The target is a polymerase beta nucleotidyltransferase domain-containing protein from the Patescibacteria group.

Target sequence: MANNKLYDQIKTIFKKEPEILTAYVIGSTVTKKTTAESDFDLVVVVRNKRIMDSNKVYELVKHLNFPKDLDLSTVDKTSSPIFLFQIITKGELIYEKSRRDKNNFEAFTIHNYYDTAYIRNTYNKFLKDKLAPYAN

Starting nanobody, numbered sequentially along the chain: QVQLVQSGGGLVQAGGSLRLSCAASVRDFDLILMGWYRQAPGKQRELVADIAADGNAYYADSGKGRFTISRDNAKNTVYLQMNRLKPEDTAVYYCHAVRSGGGLSEAWGQGTQVTVSS

Computed backbone of the complex, before any changes:
């Protein structure tokens, strides 16, 4: 309720930008910060963060009245699979360019997270096997 | 929650074919990803193939060129056509779906046994 004006302003700004696909607000469980009230954590999903980087996104929104210090992150498909998965599963979606763009990004993120899970599980098993003699 | 009902599977000789089907019981049209995983005894569950709502499909190397995934969005159903089956394809096959709408949620089918005899 209190953030409706801010979210509407962000939506109006972002819909003018072809590179911006979705945006999420995330909490302390994703940011790993020790204080729940330290920042307004905004994650912006773009097509290519080399084209639309965090500095460019900041310039778009720096004039808005954020309720706390803005912590801005810009991500794309090359970002950490684990972080992307946390964003879409634990974040609050506040902007989507289109339902198709949101659904495509989220489907990619879920696929990529599970596809890389085999590599993560194999690596963790290797570490356990290497360390087993020392754990006794 | 999304309920997934699988059909197909069974025993087939090497070189044979099977078609797996999985229907979602929900009328939600935001099934953003549907796919198939398999698990052989003593192994971890692995992705076989998945397909997004727009028809974009991915195939794991183990079945690439032999398996074809498709979906019928009108029926909320995904299919896996498995050709030139090998004994190594023997596993329990699980349907997987991801729903978007009021948050993300996933569902798994009950599993169906595929056994490929030499």

All structures and binding changes here are computational predictions, not laboratory measurements.

The first candidate, L104P, comes out far behind the starting design in the prediction. In the nanobody's CDR3, L104 rests against target I88, E106 and I110, whereas the proline version has no reliable docked arrangement. Proline shortens the hydrophobic reach and restricts the backbone, and either could matter. The start remains the working design.

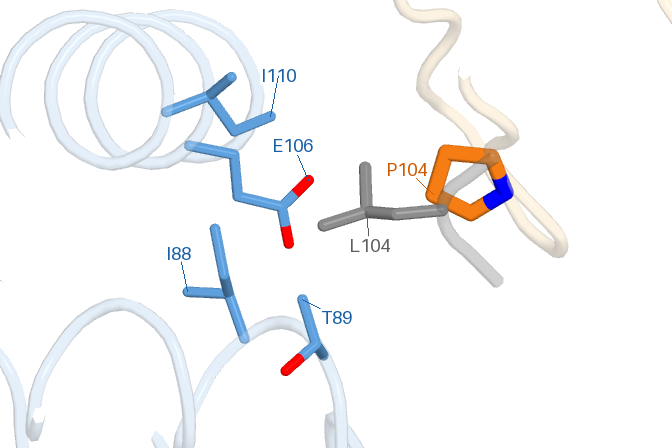
L104P overlaid on the earlier pose near target I88, E106 and I110, with the old side chain gray, the new one orange and target residues blue. Dashes in these pictures mark polar contacts in a single prediction; some don't hold up in repeat predictions, and the text doesn't count them.

With A52P/L104F, predicted affinity decreases sharply. A52 in CDR2 has no stable contact to lose, while phenylalanine puts a rigid ring where leucine fitted. The model cannot place this nanobody confidently, and either replacement could be responsible.

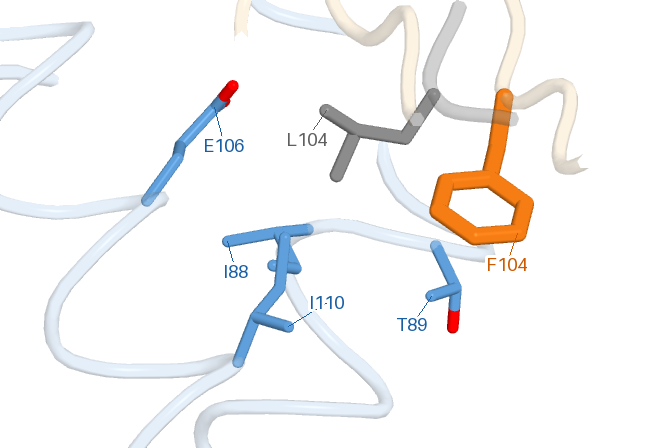
L104F beside target I88, T89, E106 and I110.

F29D/G103R increases predicted affinity. Neither original residue holds a steady contact. Now D29 in CDR1 lies against target R99, pairing its negative charge with the arginine, while R103 in CDR3 only grazes target K90, G91 and E92. The nanobody also shifts: its D30 gains a salt bridge to K102, and its L47 and D50 engage Y114, while framework Y37 and Q44 lose contacts. The charge pair at R99 is a plausible contributor, but neither replacement is tested alone. Both enter the working design.

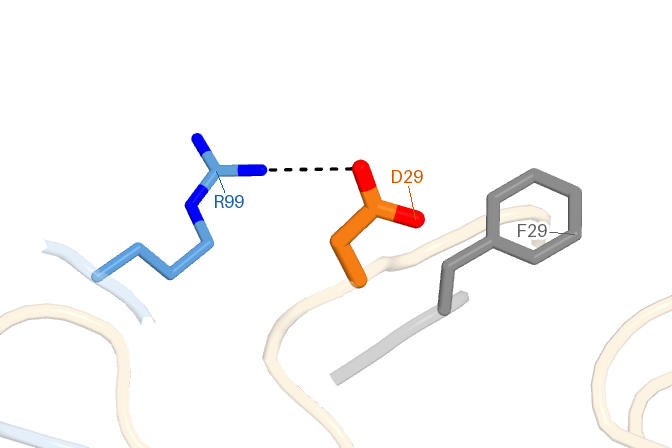
F29D next to target R99.

For L33N, predicted affinity is much lower. L33 in CDR1 sits against target A107, I110 and H111. Asparagine still touches the first two and hydrogen-bonds to H111, but binder D50 loses its bond to Y114. New contacts from binder Y37, Y58 and V98 do not compensate. The likely lesson is that a polar amide is a poor substitute for leucine on this largely nonpolar patch.

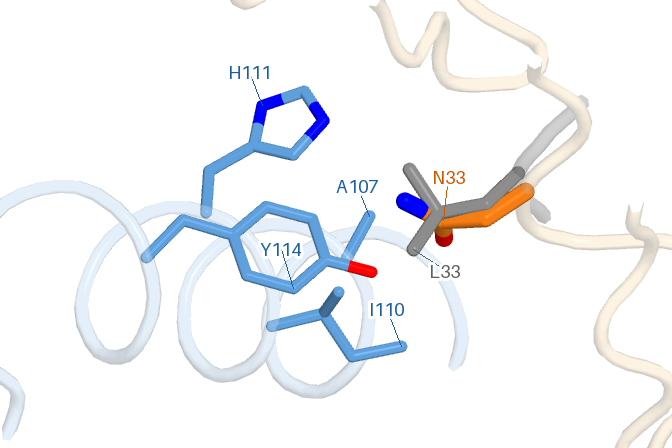
L33N among target A107, I110, H111 and Y114.

N56V/Y58E falls far behind in the prediction, with no dependable pose. In CDR2, N56 only brushes target H111, but Y58 lies against both H111 and Y114. Glutamate removes that aromatic surface and may bring a negative charge near target D115, although a role for the valine cannot be excluded.

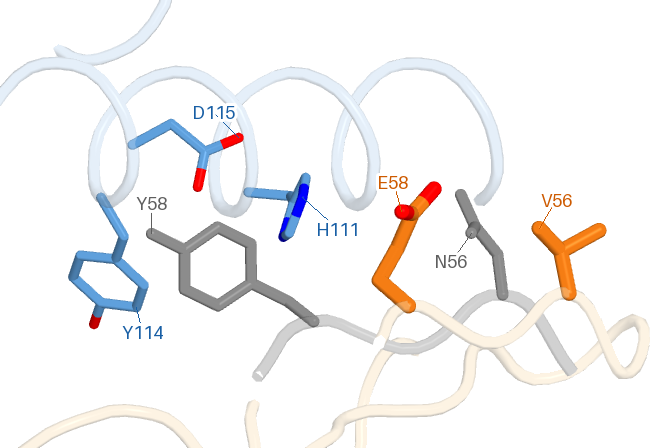
Y58E and N56V near target H111, Y114 and D115.

Predicted affinity drops steeply with D50N/A52G. Binder D50 hydrogen-bonds to target H111 and Y114 and also leans on Y114; neutral asparagine keeps only the H111 bond. Glycine gives up the faint touch of A52 on target A107 and may loosen CDR2. Losing the hold on Y114 is a reasonable explanation, though the two effects are not separated.

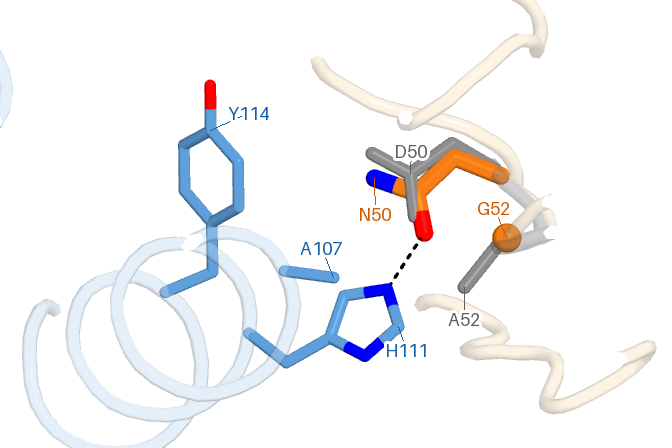
D50N and A52G with target A107, H111 and Y114.

L33P/G102R gives much lower predicted affinity and no trustworthy placement. Proline removes the leucine that covers target A107, I110 and H111. Arginine adds bulk at a CDR3 glycine that just reaches target L93. Either could disturb the fit.

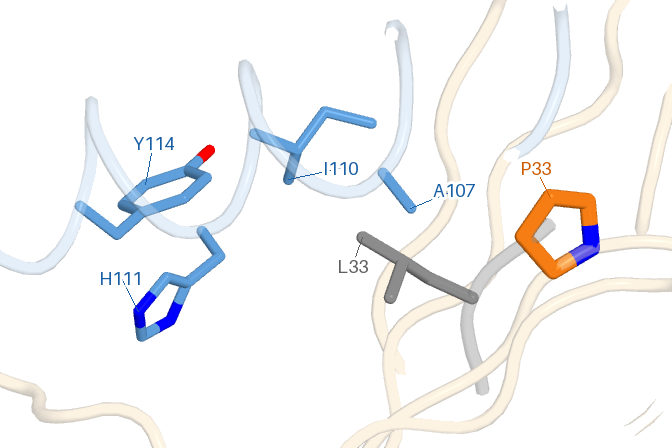
L33P facing target A107, I110, H111 and Y114.

The candidate L33F/S100P comes out well behind in the prediction, also without a confident pose. Phenylalanine keeps position 33 hydrophobic but may be too large. In CDR3, S100 hydrogen-bonds to target K102 and E106, and proline removes its hydroxyl and stiffens the loop. This pair cannot tell us whether a ring alone is tolerated at 33.

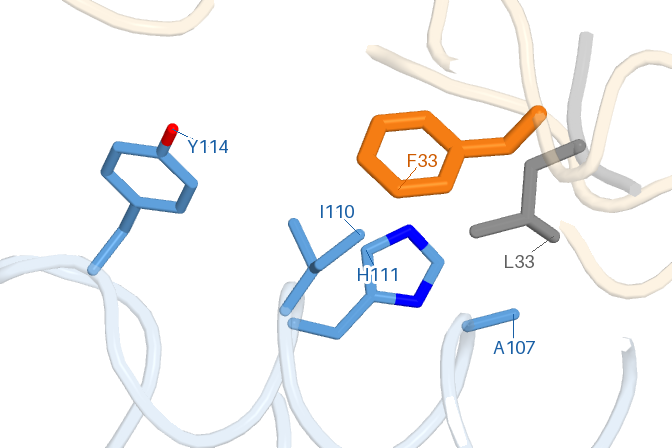
L33F against target A107, I110, H111 and Y114.

With V98S/E106W, both in the nanobody's CDR3, predicted affinity decreases. Serine skims target I110 much as valine does. Binder E106 rests on target L127, but tryptophan finds no steady partner, so its large surface appears to go unused. The pose shifts, and binder S100 loses a hydrogen bond to K102. The working design still carries only F29D/G103R.

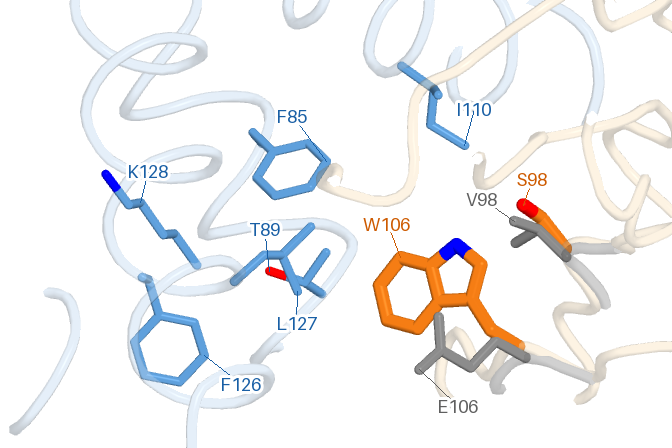
E106W and V98S with target residues including I110, F126 and L127.

A53E comes out ahead in the prediction. Alanine at this CDR2 position has no lasting contact, whereas glutamate reaches far enough to form a salt bridge with target R99 and a hydrogen bond with N103. Binder D29 gains a backbone hydrogen bond to R99, while D30 gives up its salt bridge to that arginine. As this is a single replacement, the gain belongs to E53, probably through its match in length and charge. It joins the working design.

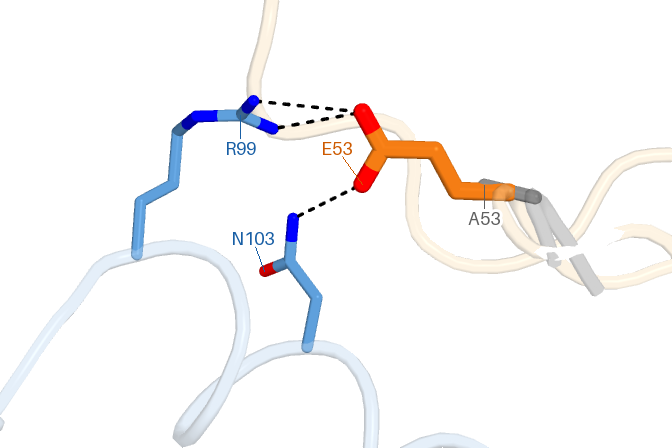
A53E beside target R99 and N103.

Predicted affinity is lower for D29S/Y58R. Serine retains the backbone bond to target R99 and adds another hydrogen bond, but lacks the charge and packing of aspartate. R58 still touches target H111 and forms a salt bridge with D115, yet the tyrosine's contact with Y114 disappears, as does binder D50's bond to it. A new salt bridge does not guarantee a net gain.

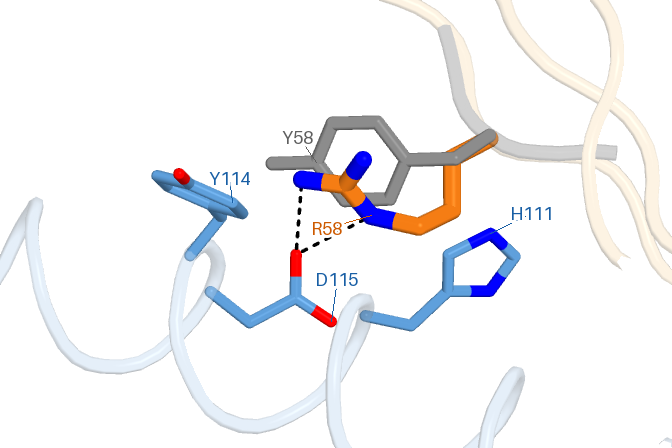
Y58R near target H111, Y114 and D115.

D30N/I32V, both in CDR1, raises predicted affinity. N30 meets target K102 through a hydrogen bond in place of a salt bridge. The smaller V32 keeps isoleucine's contacts with target N103 and E106 and adds A107, while binder S100 now nestles against K102. A closer fit along this helix may be the reason, though neither replacement can be credited individually. Both are carried into the working design.

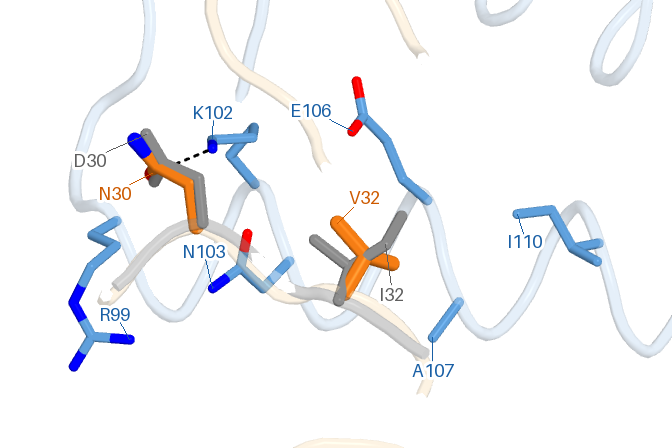
I32V and D30N along target R99, K102, N103, E106, A107 and I110.

For D29Y/Y58R, the decrease in predicted affinity is large. Y29 preserves the backbone bonds to target R99 and N103 and still lies against R99, but is uncharged. R58 again trades Y114 for D115, and binder L47 and D50 lose contacts with Y114 too. Both candidates containing R58 weaken the hold on Y114, which suggests a shared cause, but both also remove D29.

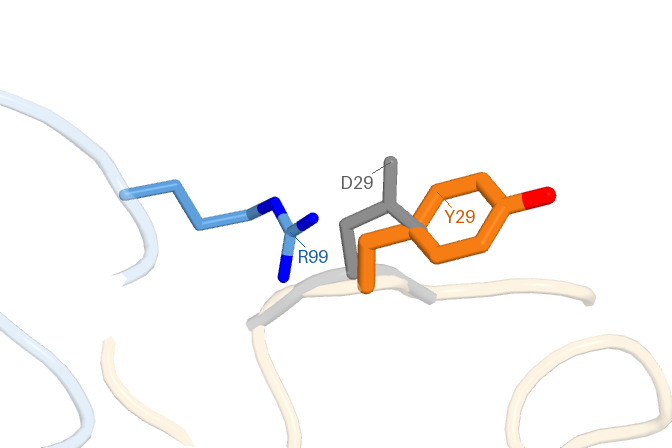
D29Y next to target R99.

G102K/L104G lands far behind in the prediction and cannot be docked with confidence. In the working design, G102 makes a backbone-to-backbone hydrogen bond with L93 in a target strand, and L104 rests on target I88 and T89. Lysine may hinder that close approach, while glycine removes the leucine side chain altogether.

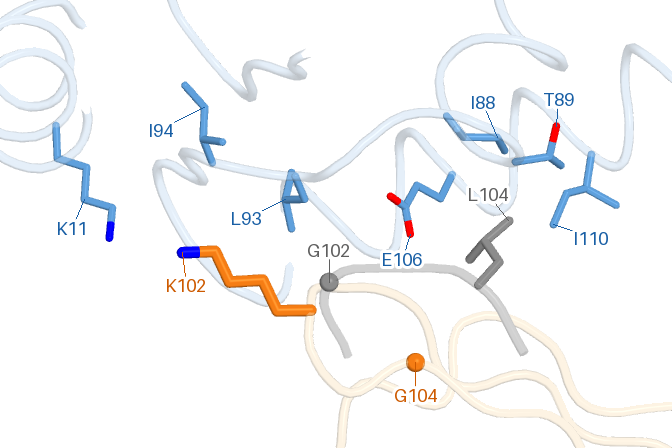
G102K and L104G overlaid on the earlier pose, with target residues including I88, T89 and L93.

Predicted affinity is far lower with V32S/R103H. Serine touches only target N103, losing valine's contacts with E106 and A107. Histidine grazes only G91 of the residues arginine brushed. Gains elsewhere, including a salt bridge from binder E53 to target R100, do not make up the difference. Reduced packing at 32 is a plausible cause, though the histidine may contribute.

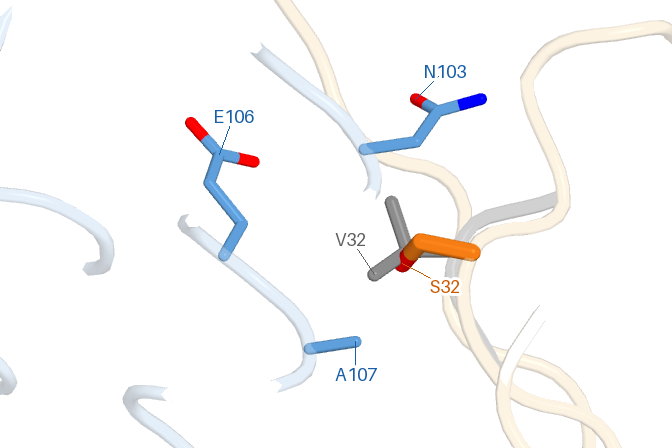
V32S facing target N103, E106 and A107.

S100Y strongly decreases predicted affinity, leaving no reliable pose. The small serine fits against target K102, bonds to it through the backbone and hydrogen-bonds to target E106. Tyrosine also has a hydroxyl, but carries it on a long, rigid ring that probably cannot fit here. The working design keeps serine.

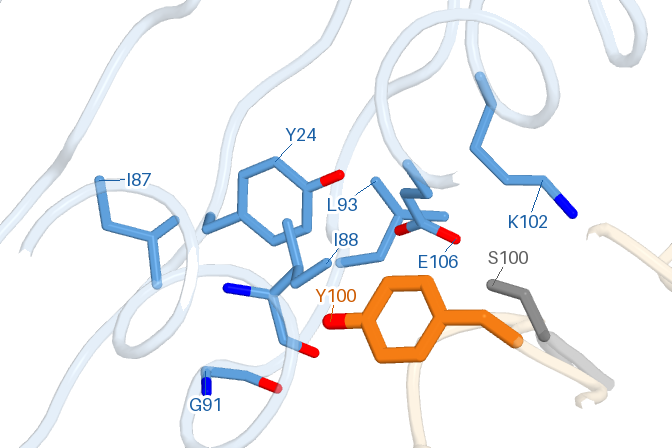
S100Y overlaid on the earlier pose, with target residues including L93, K102 and E106.

The best design overall carries F29D/D30N/I32V/A53E/G103R. Its interface is confidently modelled, and its predicted affinity is much higher than that of the start.

Final sequence: QVQLVQSGGGLVQAGGSLRLSCAASVRDDNLVLMGWYRQAPGKQRELVADIAEDGNAYYADSGKGRFTISRDNAKNTVYLQMNRLKPEDTAVYYCHAVRSGGRLSEAWGQGTQVTVSS

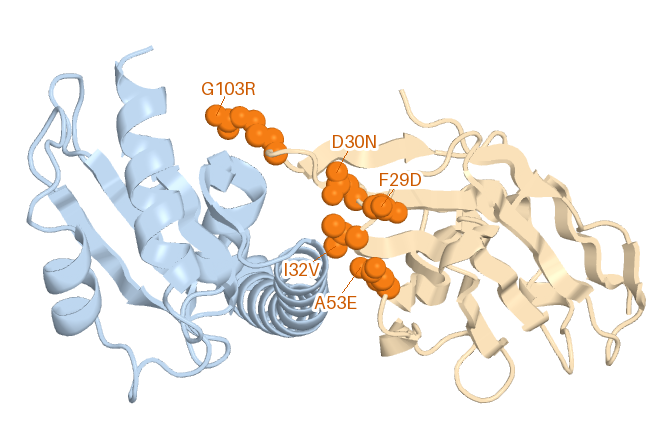
The whole final complex, with the target pale blue, the nanobody pale orange and side chains that differ from the start as orange spheres.

The predictions favor a binder that follows the target helix from R99 to Y114, matching its changing chemistry. Near R99 and N103 they favor acidic residues, most clearly glutamate at binder position 53, along with aspartate at 29. Target K102 is served by a neutral hydrogen-bonding N30 and a small, polar S100. Further along, compact aliphatic side chains, V32 and L33, cover the surface around A107 and I110. Target H111 and Y114 are held by the carboxylate of D50 and the ring of Y58, with L47 supporting the Y114 contact. Beside the helix, the favored CDR3 keeps G102 against the backbone of L93 and L104 on I88 and T89.

The predictions argue most directly against asparagine at binder position 33, a bulky ring at 100 and proline at 104. Paired replacements also advise caution with serine at 32, bulk at 102, charged residues at 58 and neutralizing D50. New polar contacts are not enough when existing packing or the hold on target Y114 is lost.